# Mutating a nanobody against an acylphosphatase-like protein

The target is an acylphosphatase-like domain-containing protein from Parabasalia: MSATAYFTFHGHVQYAMFRQTIMRGAIKRGIEAGATNCTDDKNKVIATFRGDRAKIDDLVKTIGSGEVLNSWKAQVTSYEENKEGKAIEEHEVTNQNVDTIKWPGEVEIYIC

The starting nanobody, numbered sequentially like the target, is: EVQLVESGGGLVQAGGSLRLSCVASGISAYLEMMAWYRQPPGNERDWVATIAGDMTKYADSVKGRFTVSRDNAKNTLYLQMNSLEPEDTATYYCWDQNPLIWGQGTLVTVSS

The predicted pose of the binder on its target:
């Protein structure tokens, strides 16, 4: 059963390899994802997920746990589900491009 | 419009040192994550070093020899390169995450 869900994540989520961390968690679960840094707030990322709702909820709960997620110290302080958002293809980072982006460093992911 | 301008490249003997500068002109105050990349002749552009807030990260090939730093008052990113080897020969590029832009590059040639 496929669903599309939109989320906003708040915290240390820009400049911390957070969008890449989301994509690794999505790939692990076989769901599609896209994420974009909000230009108006350096502590805010918007994301769209598509796939099994239970797997989407598991990913969101995991990355939104409040724990430090990776070696760049990405950490979510709060999140909310939105009624609408960007299509996955409109996001800066997606499952499809995460391995082709020239990231400005390597990351060790602790939790995804 | 923001521009990144690299300087400080040139010819240097193996074992020598060189300091690259990257001046950001037309700047907003929002330079949170910047990096150095390099493109050896006939090869792909490779990541070298990143500064994000107070955190610095380095490619394994340059750890202990190169130091990235910045002067936010001058909107300038630096790369101090010590113990240079012929394999360090490349065009070095400055990169900024937001805005997402590249500099024009500065050539470093390390002779044996």
């Amino acid at each position: 059963m496929s669903a599309t869900a939109y989320f906003t994540f708040h915290g240390h989520v820009q400049y911390a390899m957070f969008r890449q961390t989301i994509m690794r968690g999505a790939i692990k679960r076989g769901i599609e994802a896209g994420a974009t840094n909000c230009t108006d707030d350096k502590n805010k990322v918007i994301a769209t997920f598509r796939g099994d709702r239970a797997k989407i909820d598991d990913l969101v709960k995991t990355i939104g746990s409040g724990e430090v997620l990776n070696s760049w110290k990405a950490q979510v302080t709060s999140y909310e589900e939105n009624k609408e958002g960007k299509a996955i293809e409109e996001h800066e980072v997606t499952n499809q491009n995460v391995d082709t982006i020239k990231w400005p460093g390597e990351v060790e992911i602790y939790i995804c | 419009e923001v521009q990144l301008v690299e300087s400080g490249g040139g010819l240097v003997q193996a074992g020598g040192s060189l300091r690259l500068s990257c001046v950001a002109s037309g700047i907003s105050a929002y330079l949170e994550m910047m990096a150095w990349y390099r493109q050896p002749p006939g090869n792909e552009r490779d990541w070298v070093a990143t500064i994000a807030g107070d955190m610095t990260k380095y490619a394994d090939s340059v750890k202990g020899r190169f130091t990235v730093s910045r002067d936010n008052a001058k909107n300038t990113l630096y790369l101090q390169m010590n113990s240079l080897e012929p394999e360090d020969t490349a065009t070095y590029y400055c990169w900024d995450q937001n805005p997402l832009i590249w500099g024009q590059g500065t050539l470093v040639t390390v002779s044996s």

All structures and binding effects here are computed, not measured, and could be mistaken.

1. The first variant carries Y30->D, T50->I, K57->R and N98->M. Binder Y30 and N98 hydrogen-bond to target Y15, while binder T50 and K57 bond to the target's backbone at P104 and S71, respectively. Do these mutations raise predicted binding? Result: They don't; they lower it sharply. No reliable pose emerges, perhaps because four hydrogen-bonding side chains change at once.

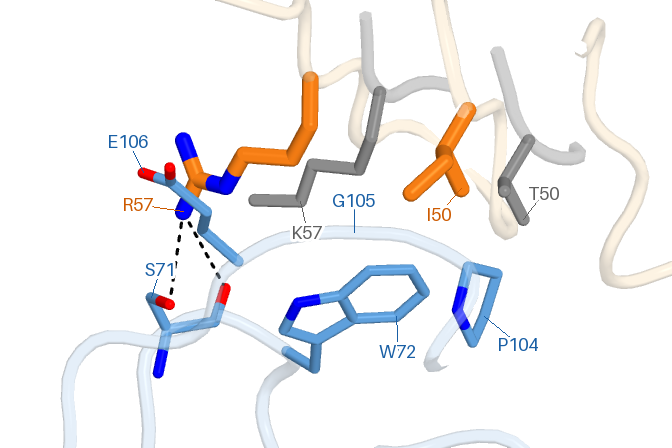
T50->I and K57->R near target S71, W72 and P104, with old side chains gray, new ones orange and target residues blue. The close-ups each come from a single predicted structure, whose polar contacts are dashed; the text counts only contacts that most of the models share.

2. In the binder's first loop, CDR1, Y30 and E32 both lie against target Y15, and E32 forms a salt bridge with target K42. With Y30->E and E32->S, would the modelled binder hold on more firmly? Result: No, less firmly. Its placement is uncertain. Small, polar serine probably offers little cover for the target's tyrosine ring.

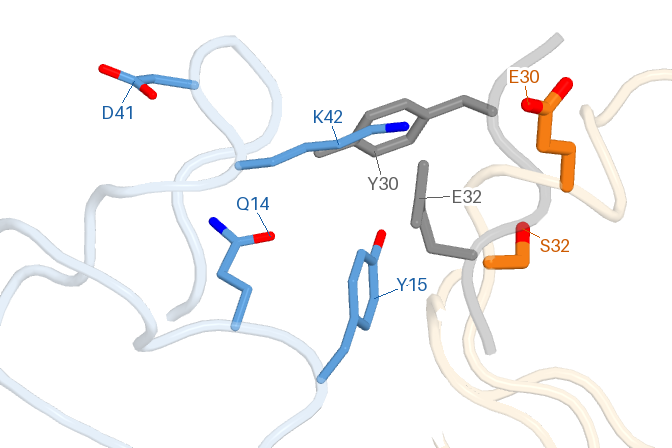
E32->S and Y30->E near target Y15 and K42.

3. Y30->F, E32->M, T50->I and K57->L put hydrophobic groups where the binder touches target Y15 and W72. Do they weaken the predicted interaction? Result: Yes, greatly, leaving no dependable pose. The new side chains cannot make the old hydrogen bonds or salt bridge, and greasiness alone seems not to compensate.

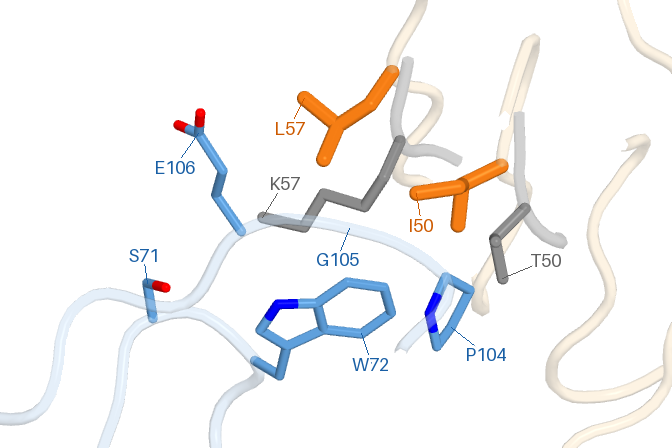
T50->I and K57->L near target S71, W72 and P104.

4. Take Y30->H, M33->W, M55->I and Q97->V. Binder Y30 and Q97 touch target Y15, M33 nestles among target Y15, W72 and P104, and M55 meets target W72 and K73. Does computed binding drop? Result: Yes, steeply. Tryptophan may overcrowd binder position 33, though without a trustworthy pose that is a guess.

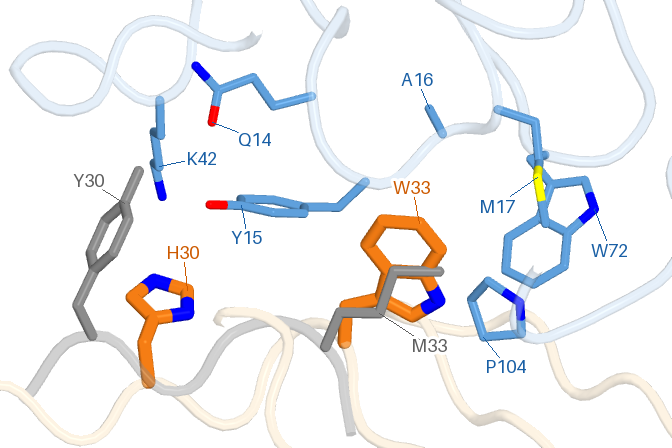
M33->W and Y30->H near target Y15, K42, W72 and P104.

5. Next come E32->S, T50->R, M55->L and N98->L. Binder E32 and N98 contact target Y15, while T50 and M55 rest on target W72. Is binding predicted to rise? Result: It isn't; it falls a long way, and the pose is unresolved. A long, charged arginine may fit poorly in threonine's space between target W72 and P104.

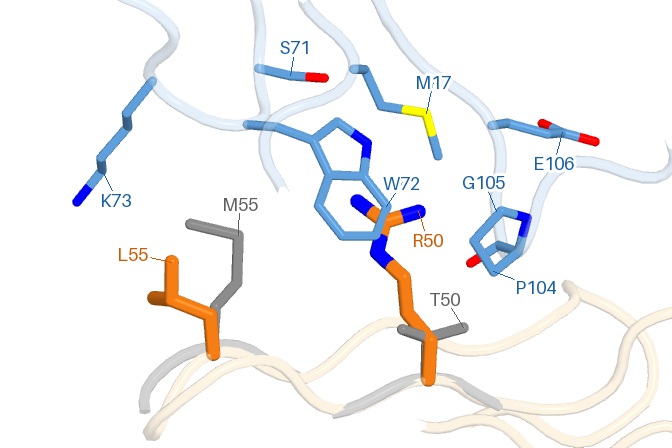
T50->R and M55->L, overlaid on the working design's pose, near target W72, K73 and P104.

6. Binder M55 leans on target W72 and K73, and binder W95, in CDR3, on target P104. Would M55->E with W95->L give a firmer predicted hold? Result: No, a much looser one, with no credible pose. Glutamate could in principle pair with target K73, but giving up methionine's nonpolar surface and tryptophan's broad ring plausibly costs more.

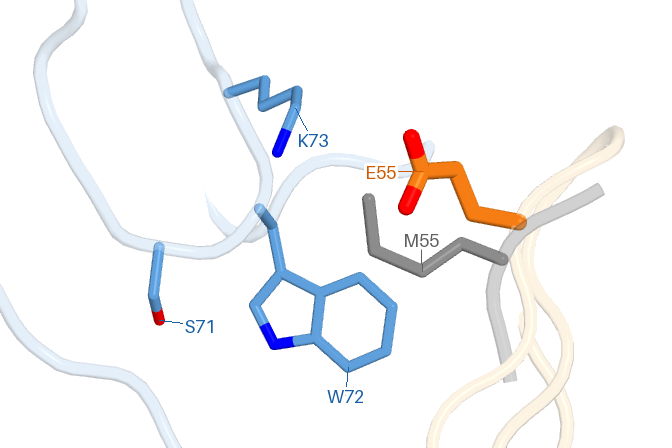
M55->E near target S71, W72 and K73.

7. In the binder's CDR2, A52 only grazes target Y15 and W72, and G53 has no consistent contact. Do A52->V and G53->E weaken the modelled interaction? Result: No, it tightens, and this variant becomes the working design. Binder V52 now rests against target W72, E53 makes no lasting contact, and M55 loses touch with target K73. Valine's extra methyl groups may fill a gap beside the ring, though the mutations are not tested separately.

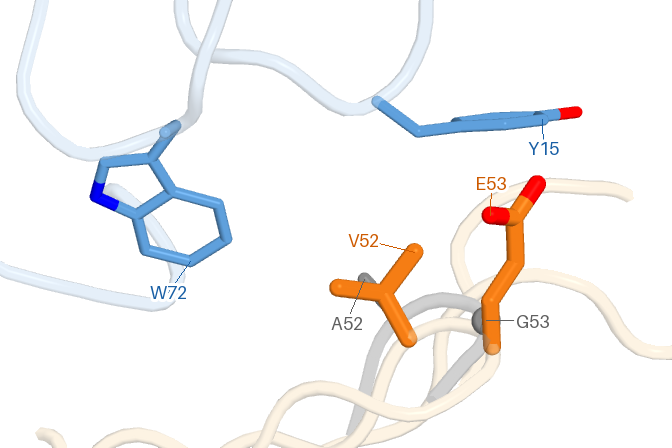
A52->V and G53->E near target Y15 and W72.

8. Consider A35->I and K57->I. Binder A35 just brushes target P104, while K57 lies along target W72 and bonds to the backbone of S71. Does predicted binding drop? Result: Yes, heavily, and no pose is convincing. Isoleucine lacks lysine's reach and charged tip, and may also be too large for binder position 35.

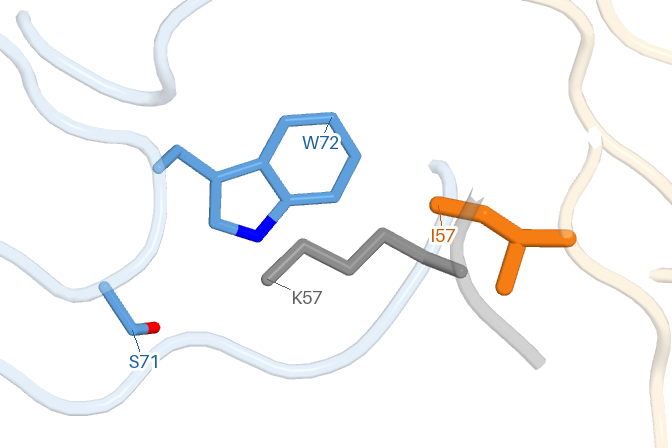
K57->I near target S71 and W72.

9. This variant combines E32->V, K57->D, W95->F and N98->L. Binder E32 pairs with target K42, K57 touches target S71 and W72, W95 covers target P104, and N98 now only skims target Y15. Does computed binding rise? Result: It doesn't; it plunges, with the pose left uncertain. One suspect is aspartate at binder position 57, which puts negative charge near target E106.

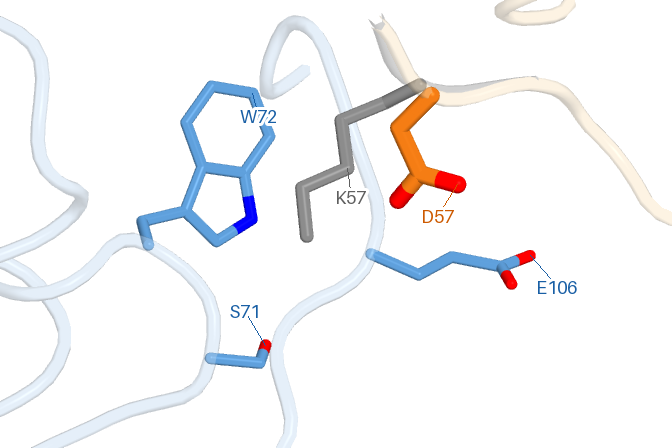
K57->D, overlaid on the working design's pose, near target S71, W72 and E106.

10. Binder V52 and K57 contact target W72, while Q97 touches target Y15 and N98 hardly does. Given V52->M, K57->R, Q97->R and N98->Q, is the binder expected to grip more firmly? Result: No, far less firmly, and it finds no clear pose. Every side chain grows, so crowding is possible, and arginine at binder position 97 may be repelled by target R19.

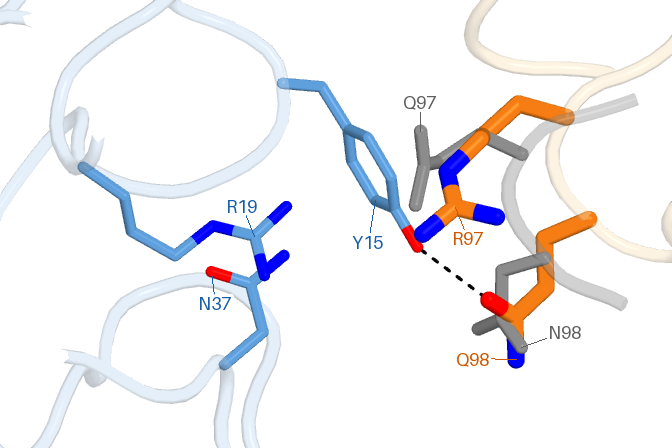
Q97->R and N98->Q near target Y15, R19 and N37.

11. In the working design, Y30 no longer touches the target consistently, while E32 still contacts target Y15 and pairs with K42. Do Y30->E and E32->I weaken the predicted interaction? Result: No, it strengthens, and both mutations are kept. Binder I32 sits against target Y15 without the salt bridge, and E30 has no stable contact. Isoleucine probably suits the ring better than the serine in variant 2, though that comparison also spans the CDR2 changes.

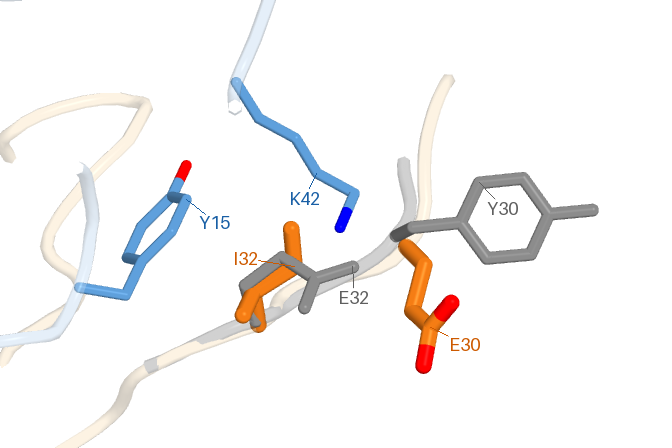
E32->I and Y30->E near target Y15 and K42.

12. Binder T50 and K57 each touch target W72 and hydrogen-bond to the target's backbone. With T50->S and K57->Y, does modelled binding drop? Result: Yes, it drops. Binder S50 keeps the bond to target P104 but leaves W72, as does binder M55. Binder Y57 lies on W72 without bonding to target S71. Threonine's methyl group and lysine's amine both seem useful here.

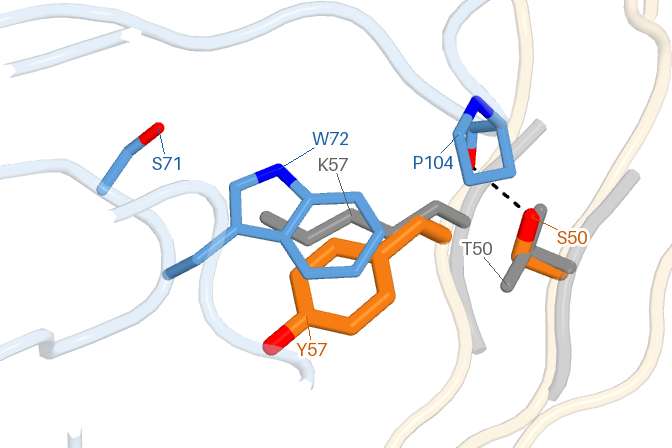
T50->S and K57->Y near target S71, W72 and P104.

13. Now try I32->L, A35->D, M55->N and W95->F. Binder I32 touches target Y15, M55 touches target W72, and W95 and, faintly, A35 meet target P104. Do they raise predicted binding? Result: They don't; it falls markedly, without a reliable pose. Aspartate and asparagine are likely poor partners for these largely nonpolar rings.

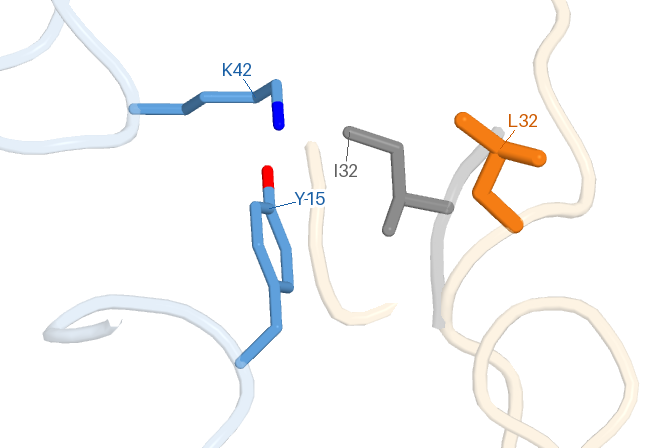
I32->L, overlaid on the working design's pose, near target Y15 and K42.

14. Binder M33 spans target Y15 and P104, and T50 sits between target W72 and P104. Would M33->T with T50->Y hold the target more firmly in the model? Result: No, much less firmly, and the placement is doubtful. Tyrosine may be too bulky for threonine's slot.

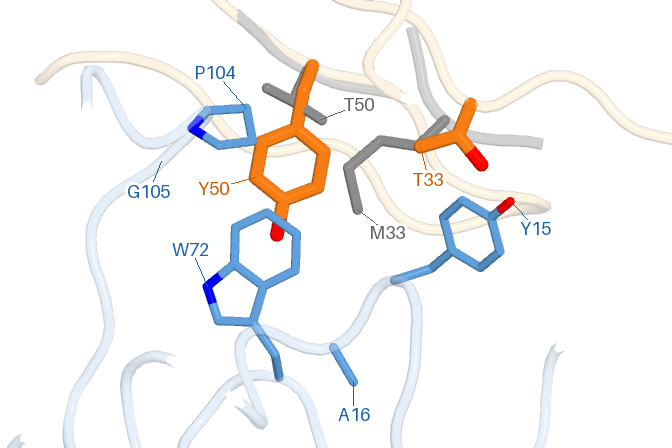
T50->Y and M33->T, overlaid on the working design's pose, near target Y15, W72 and P104.

15. Binder I32 contacts target Y15, T50 and K57 contact target W72, and V52 now touches both rings only lightly. Do I32->Y, T50->I, V52->I and K57->Y weaken the computed interaction? Result: Yes, severely, and no pose stands out. Added bulk and lost hydrogen bonds to the target's backbone could both contribute.

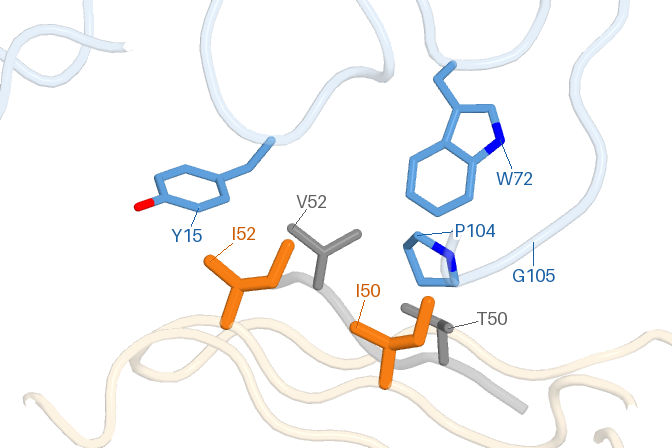
T50->I and V52->I near target Y15, W72 and P104.

16. I32->V shortens a binder side chain resting on target Y15, and T50->N replaces the hydroxyl bonded to target P104 with an amide. Does predicted binding drop? Result: Yes, dramatically. With no dependable pose, contacts cannot explain why such modest changes cost so much.

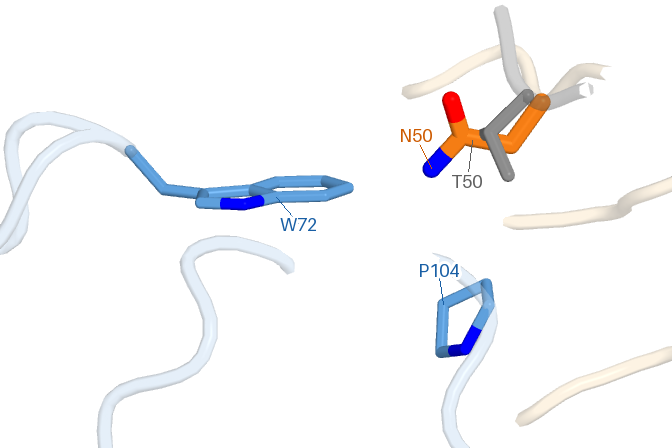
T50->N near target W72 and P104.

17. Take M33->G, A35->V, Q97->E and N98->G. Binder M33 touches target Y15 and P104, and Q97 touches Y15, while A35 and N98 only graze target P104 and Y15, respectively. Do these mutations raise predicted binding? Result: They do, greatly, and all are kept as the pose shifts. Binder E97 hydrogen-bonds to the backbone of target Y15, A16 and M17 and forms a salt bridge with R19. The backbone of binder G98 bonds to target R19 and N37, V35 meets target W72 and P104, and G33 makes little contact. Binder T50 and W47 lose their bonds to target P104, but T50 and K57 now engage target E106. The glycines may make room for glutamate to reach a loop whose backbone NH groups suit a negative charge, although no mutation can be credited alone.

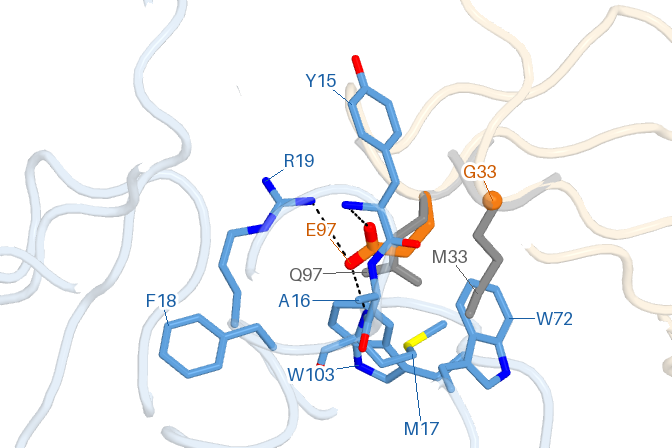
Q97->E and M33->G, with the earlier binder overlaid on the variant's pose, near target Y15, A16, M17 and R19.

Variant 17 is the best design overall, with a confidently modelled interface and predicted binding far above the start: EVQLVESGGGLVQAGGSLRLSCVASGISAELIGMVWYRQPPGNERDWVATIVEDMTKYADSVKGRFTVSRDNAKNTLYLQMNSLEPEDTATYYCWDEGPLIWGQGTLVTVSS

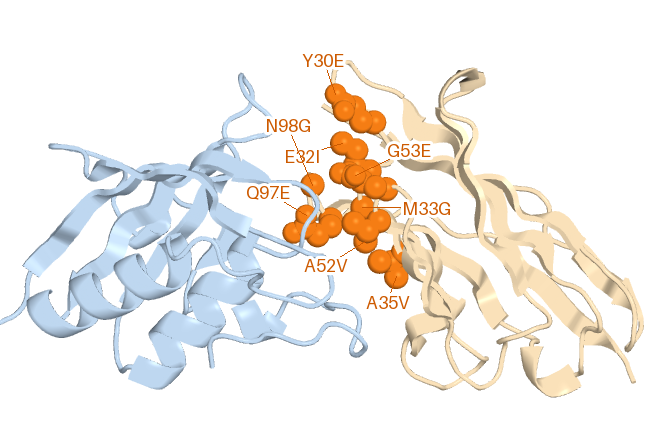
The final complex, with the target pale blue, the binder pale orange and side chains that differ from the start as orange spheres.

So what does this target want? The predictions favor an acidic side chain at binder position 97, facing the backbone of target Y15 to M17 and the charge of R19, accompanied by glycines at binder positions 33 and 98. They also favor closely fitted nonpolar groups: binder I32 on target Y15, binder V35, V52 and M55 on target W72, and binder W95 on target M17, W103 and P104.

Polar partners complete the modelled interface. Binder T50 and K57 engage target E106, binder E30 now pairs with target K42, and binder Y37 bonds to the backbone of target K102.

The predictions discourage replacing binder T50, M55, K57 or W95, adding large rings at binder positions 32 and 33, and putting positive charge at 97. Every variant that does so scores as a weaker predicted binder, but each carries several mutations, so these warnings are firmer for the combinations than for any single residue.